Q: The target is an ABM domain-containing protein from Venturiales: MSLDPNSLVYVVAQLKVAPGKLDEVLGGFTEMASKVEAGEPGCLSYQYFYNEKDGELAVFEIYKDMAAVEAHRNSEHFKEATGARSEGLFTEPPKFSILQRKGGFRRF

The starting binder is a nanobody, numbered sequentially along its chain: QVQLQESGGGLVQPGGSLRLSCAASGDISSILVGGWYRQSPGKQRELVATITSGGTTSHVYSVKGRFTISRENAKNAWYLQMNSLKPEDTGVYYCHAMLQWPPSSWGQGTQVTVSS

A model of the two together, with the target as the first chain:
Amino acid sequence: MSLDPNSLVYVVAQLKVAPGKLDEVLGGFTEMASKVEAGEPGCLSYQYFYNEKDGELAVFEIYKDMAAVEAHRNSEHFKEATGARSEGLFTEPPKFSILQRKGGFRRF
Amino acid sequence: QVQLQESGGGLVQPGGSLRLSCAASGDISSILVGGWYRQSPGKQRELVATITSGGTTSHVYSVKGRFTISRENAKNAWYLQMNSLKPEDTGVYYCHAMLQWPPSSWGQGTQVTVSS
Repeated sequence: MSLDPNSLVYVVAQLKVAPGKLDEVLGGFTEMASKVEAGEPGCLSYQYFYNEKDGELAVFEIYKDMAAVEAHRNSEHFKEATGARSEGLFTEPPKFSILQRKGGFRRF
Repeated sequence: QVQLQESGGGLVQPGGSLRLSCAASGDISSILVGGWYRQSPGKQRELVATITSGGTTSHVYSVKGRFTISRENAKNAWYLQMNSLKPEDTGVYYCHAMLQWPPSSWGQGTQVTVSS
């Protein structure tokens, strides 16, 4: 069954990485992405990007439905990553946006 | 911090209707998604429906066509209209708010009982 791109749930997270913490943050996202890939079949894509000029990390996530988003947020690996282990890694609270697709194309 | 207060539960016959209400207070701007979960006796709490602040809704398959989530932004409230109720819908219904940063906020729960 083909997935309808307009029925998927898109999430963008924006995080401001504290000075000197990039390697620790990237290590955490390496672990997160591995666990999401292994344990969350409802997560269709999980990628993170970094802008050195602004110290900003962006995460782009695609889920098959809102139940999959809730499963991610309730997972042990999400709770671990957002709990005490995240202290001091970011200069402000992360911003999460739940997005609805409005158009565009994807060649791959 | 966000506080959630549910209302509207009760006892109804199969085929009946109930409307649950959730009123949110506190740091309203931190709410990404409002929602409802339910917990039947002996089962884990399960997602029922969600609504974003922009009004996009989602319902799990078992309630599609029977339950409708809606939102009243001026009152910081969302609602679950439950029609064509079945005995298997019996359980405690919890209002839930997904926040910008964990943990999520939960209401205290309201009992819904569907019985002849």

How does it sit?

A: All structures and binding effects here are computed, not measured. The binder's Val33 and Thr50 rest against the target's helical Met66, while framework Leu47 meets target Ala67 and Tyr37 hydrogen-bonds to target Glu70. CDR3 covers the target's Arg73 and reaches its strand residue Phe96.

Q: Might L32Y make it a weaker binder?

A: Yes, it is predicted to be weaker. Leu32 in CDR1 lies against target Phe96. With the larger tyrosine, the binder has no reliable placement, so the cause is unclear.

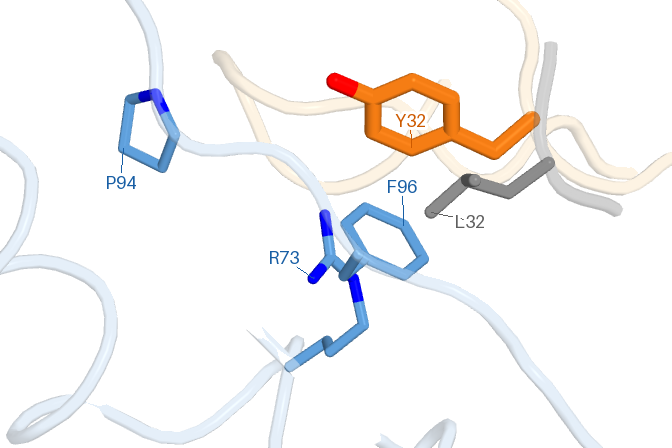
L32Y near target Arg73, Pro94 and Phe96, with the old side chain gray, the new one orange and target residues blue. Dashes in these pictures mark polar contacts in a single prediction; the text counts only contacts that most of the models share.

Q: Say what H96Q with L99F does to the interaction.

A: It loosens the predicted interaction. In CDR3, His96 grazes target Glu70, and Leu99 hydrogen-bonds through its backbone to target Arg73. The variant's position is uncertain, and neither substitution can be blamed alone.

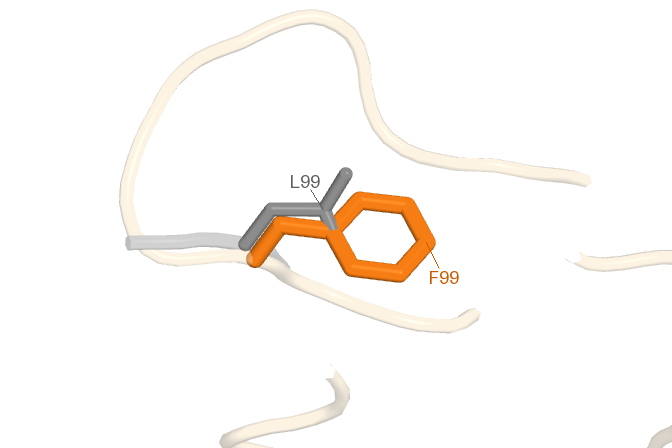
L99F, with no target residue near enough to draw.

Q: Would T50A with L99D bind weaker than the running best, or stronger?

A: Weaker, the prediction says, with no settled arrangement. Alanine trims a CDR2 side chain touching target Met66, and aspartate adds charge where the binder's backbone holds target Arg73. Either could matter.

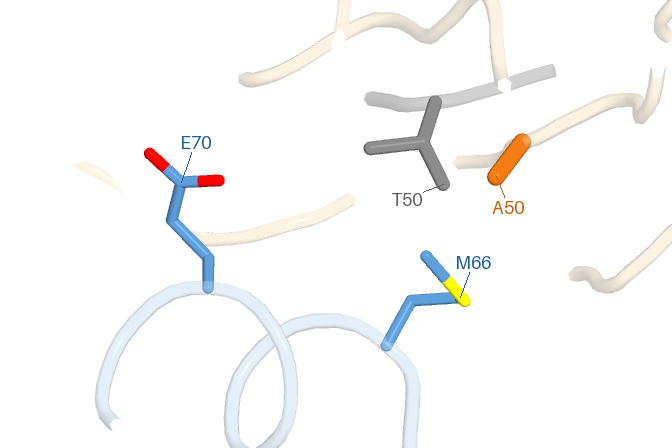
T50A beside target Met66 and Glu70.

Q: In the model, does L99V tighten or loosen the complex?

A: Neither; modelled binding is about the same. Valine keeps the backbone bond to target Arg73, which plausibly explains the tolerance. Binder Tyr37 gains a hydrogen bond to target Asn74, without evident benefit.

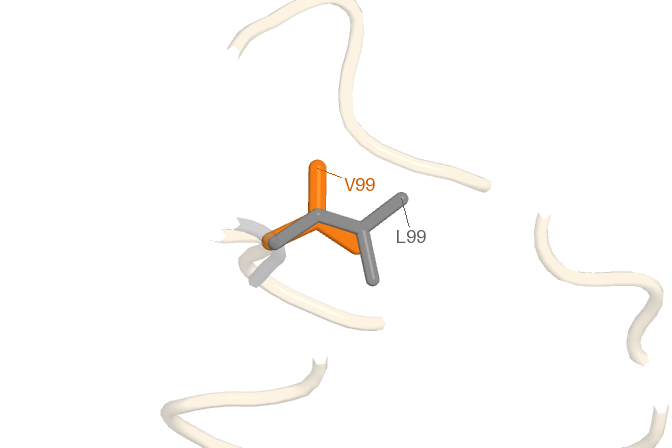
L99V, with no target residue within drawing range.

Q: Sort S58A with L99N: stronger, weaker or no change.

A: No predicted change. Alanine makes fuller contact with target Met66 than the CDR2 serine does, and asparagine preserves the backbone bond to target Arg73 despite its polar side chain.

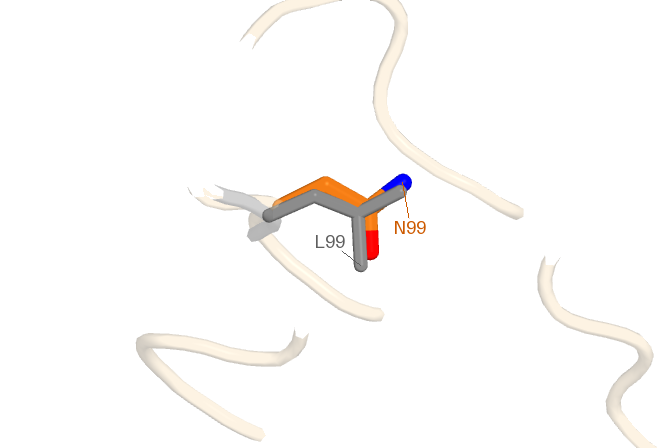
L99N, with no target residue close enough to show.

Q: How would binding shift with L32R?

A: It is predicted to stay level. Arginine still leans on target Phe96, perhaps through its long hydrocarbon stem. That target residue gains contact with binder Met98 but loses binder Trp101 and a hydrogen bond from binder Gln100.

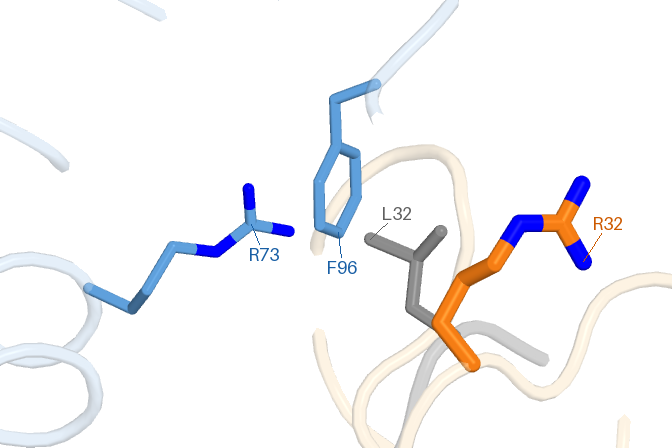
L32R beside target Arg73 and Phe96.

Q: Does S58K with Q100Y make a weaker binder?

A: Yes, far weaker in the prediction, with no dependable placement. Tyrosine replaces the binder glutamine that hydrogen-bonds to target Phe96's backbone, while lysine brings charge near the target's nonpolar Met66. Both are plausible costs.

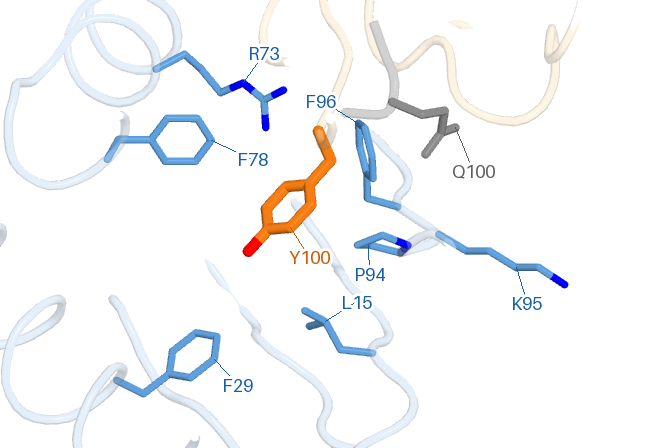
Q100Y among target residues including Arg73, Phe78, Pro94 and Phe96.

Q: Say what V33I with S58G does.

A: It loosens the modelled interaction. Binder Val33 sits against target Met66, and binder Ser58 brushes it. Extra bulk or glycine's flexibility might disturb that fit, but the new geometry is too uncertain to tell.

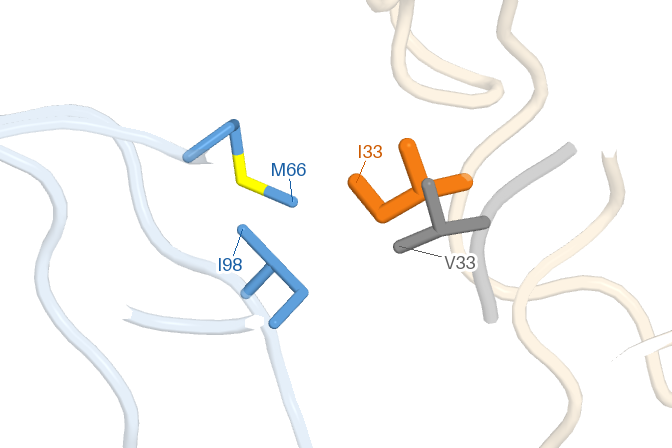
V33I beside target Met66 and Ile98.

Q: Would W101R bind weaker or stronger?

A: Stronger, by prediction, and it replaces the starting design as the running best. The CDR3 tryptophan lies across target Thr82, Pro94 and Phe96, whereas arginine only skims target Arg73 and Pro93. These lighter contacts do not explain the gain.

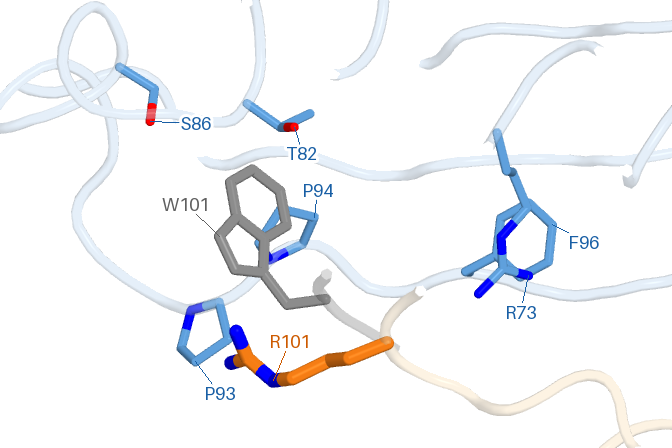
W101R with target Arg73, Thr82, Pro93, Pro94 and Phe96.

Q: Does adding L32K and M98N tighten or loosen the complex?

A: It greatly loosens the modelled complex, leaving no clear arrangement. In the running best, Leu32 meets target Phe96 and Ile98, and Met98 meets target Met66, Val69, Glu70 and Arg73. Polar replacements probably suit this largely nonpolar surface poorly, though their effects cannot be separated.

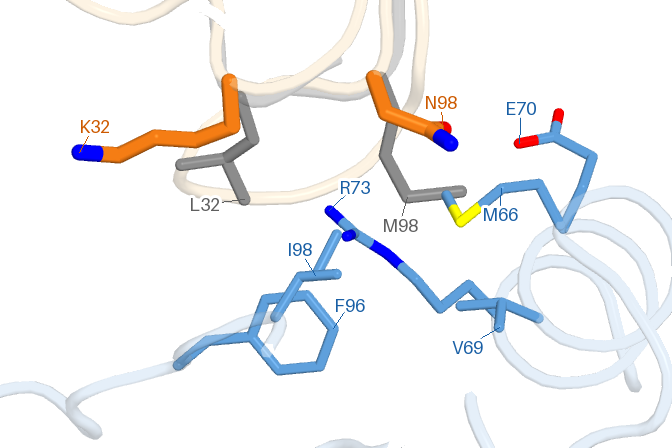
M98N and L32K laid onto the earlier design's pose, near target Met66, Val69, Phe96 and Ile98.

Q: Which bin takes S58N with M98F: stronger, weaker or no change?

A: Stronger, as computed, and both carry forward. Phenylalanine keeps target Met66, Val69 and Arg73, and trades Glu70 for the target's Phe96 and Ile98, suggesting that its ring bridges helix and strand. Binder Asn58 only grazes target Ser7, where serine has no steady partner. The pair alone cannot assign credit.

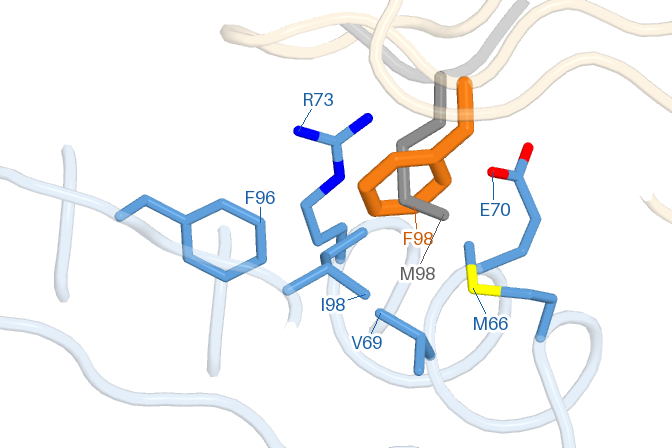
M98F among target Met66, Val69, Glu70, Arg73, Phe96 and Ile98.

Q: How would binding shift with P102M?

A: It is expected to weaken sharply. Pro102 in CDR3 rests against target Arg73; methionine only brushes that residue and target Phe78, although binder Val33 gains target Ile98. Proline's rigid ring may be holding the loop in shape.

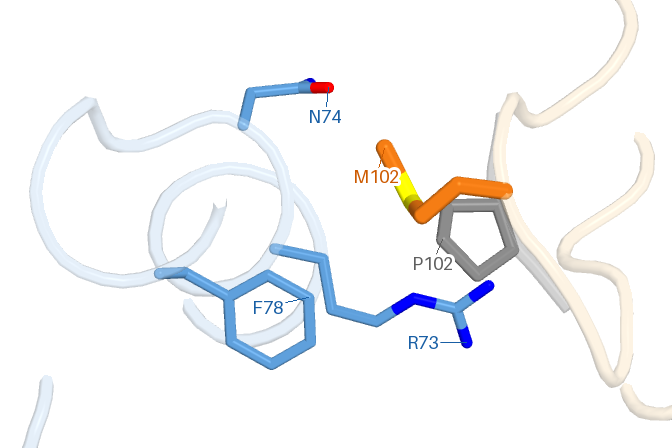
P102M near target Arg73, Asn74 and Phe78.

Q: I wonder whether T50S with T56D makes a weaker binder.

A: Not weaker; it is predicted stronger and becomes the running best. In CDR2, Ser50 retains target Met66, while Asp56 keeps threonine's contact with target Gln100 and adds a salt bridge to target Lys102. That charge pairing is a likely contributor, though not isolated. Binder Val33 also gains target Ile98, and binder Phe98 loses target Phe96.

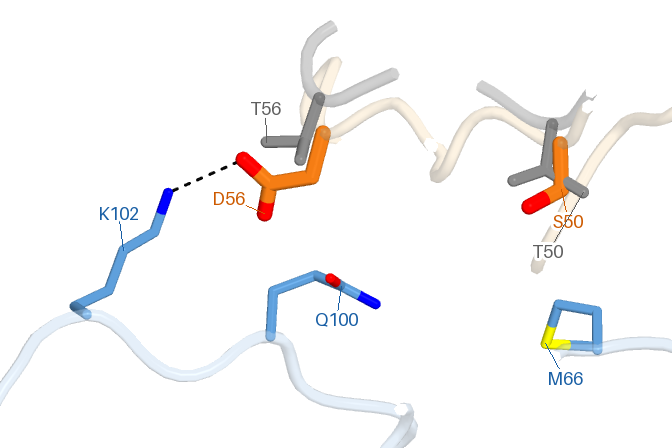
T56D and T50S with target Met66, Gln100 and Lys102.

Q: Say what D56E with F98W does.

A: It loosens the predicted interaction greatly, and no trustworthy placement emerges. Glutamate keeps the charge but lengthens the partner of target Lys102, while tryptophan may be too large for the space by target Met66 and Val69.

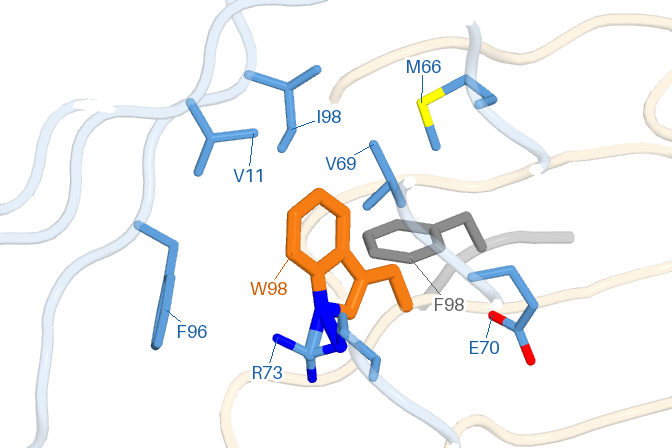
F98W among target residues including Met66, Val69, Arg73 and Phe96.

Q: Would F98M alone bind weaker or stronger?

A: Weaker, in the model. Methionine gives up target Ile98 and returns to target Glu70, while binder Leu32 shifts from target Phe96 to Ile98. This single reversal supports phenylalanine's own contribution, probably through a better fit to the nonpolar patch.

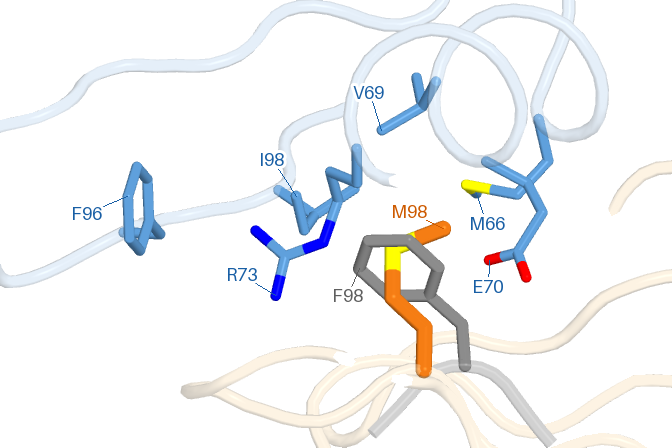
F98M with target Met66, Val69, Glu70, Arg73, Phe96 and Ile98.

Q: Does S50T with D56G tighten or loosen the complex?

A: It loosens the computed complex. Threonine still touches target Met66, but glycine loses the salt bridge to target Lys102 and scarcely reaches target Gln100. This fits a useful role for binder Asp56, although position 50 again changes alongside it.

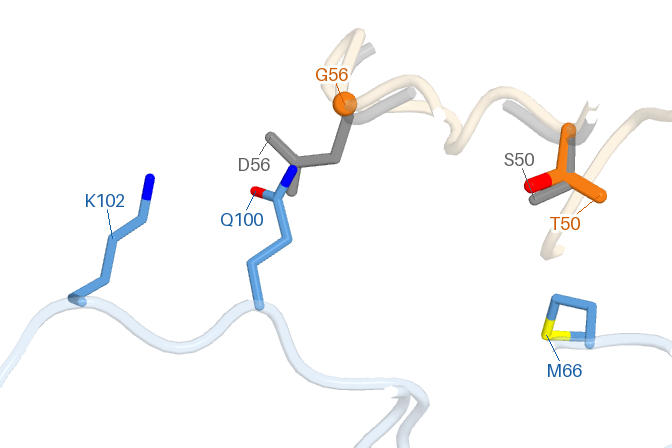
D56G and S50T with target Met66, Gln100 and Lys102.

Q: Sort F98Y with L99F: stronger, weaker or no change.

A: Weaker, as predicted. Tyrosine keeps the old ring's partners and adds target Phe96, and binder Phe99 retains the backbone bond to target Arg73. The contacts leave the loss unexplained; burying a hydroxyl is one possible cost.

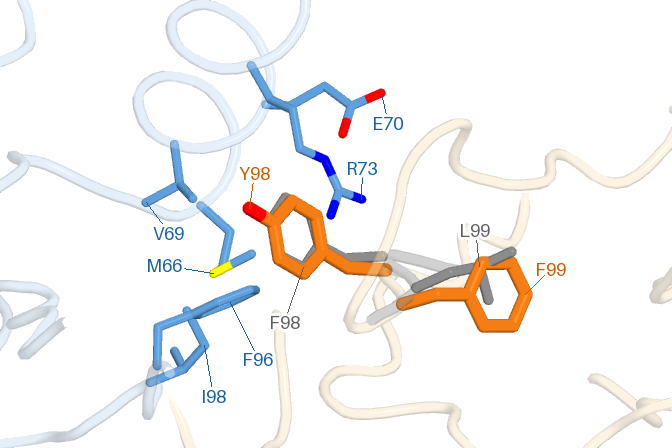
F98Y and L99F near target Met66, Val69, Arg73, Phe96 and Ile98.

Q: How would binding shift with F98W and L99F?

A: It is predicted to weaken greatly, with no well-defined position on the target. Both variants carrying binder Trp98 fare very poorly, suggesting crowding where phenylalanine fits between target Met66, Val69, Arg73 and Ile98. Each has a second substitution, however.

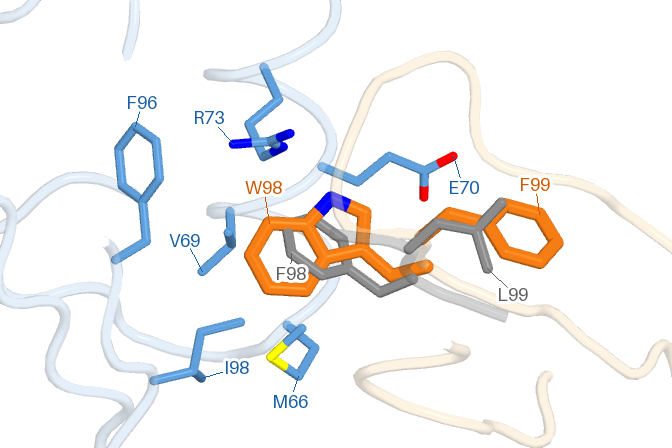
F98W and L99F near target Met66, Val69, Arg73, Phe96 and Ile98.

Q: Which design is best overall?

A: The one carrying T50S, T56D, S58N, M98F and W101R: QVQLQESGGGLVQPGGSLRLSCAASGDISSILVGGWYRQSPGKQRELVASITSGGDTNHVYSVKGRFTISRENAKNAWYLQMNSLKPEDTGVYYCHAFLQRPPSSWGQGTQVTVSS

Its predicted binding is far better than the start's, with moderate confidence in the interface.

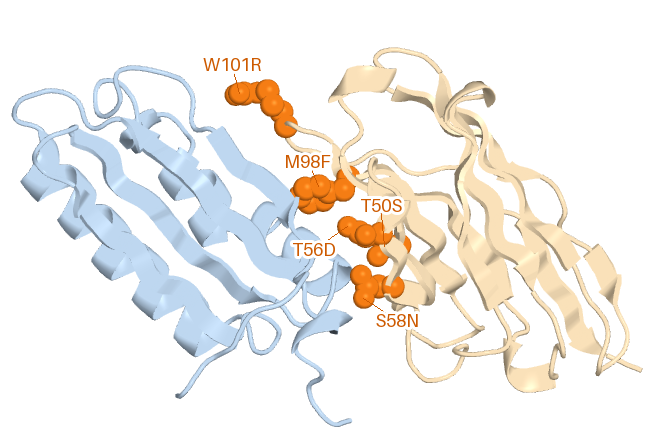
The whole final complex, target pale blue and binder pale orange, with side chains that differ from the start as orange spheres.

Q: What does this target want from a binder?

A: The predictions favor a nonpolar center with polar contacts around it. Binder Phe98 meets target Met66, Val69, Arg73 and Ile98, supported by the binder's Leu32, Val33, Tyr37 and Leu47. They favor binder Pro102 against target Arg73, which also bonds to the binder's backbone at 99 and 100, and acidic Asp56 facing target Lys102, together with a small serine at binder position 50. Arginine is preferred to tryptophan at binder position 101, for unclear reasons.

They disfavor tyrosine at binder position 32 and methionine at 98 or 102. On paired evidence only, they also argue against asparagine, tyrosine or tryptophan at 98, phenylalanine at 99, tyrosine at 100, and replacing Asp56 with glycine or glutamate.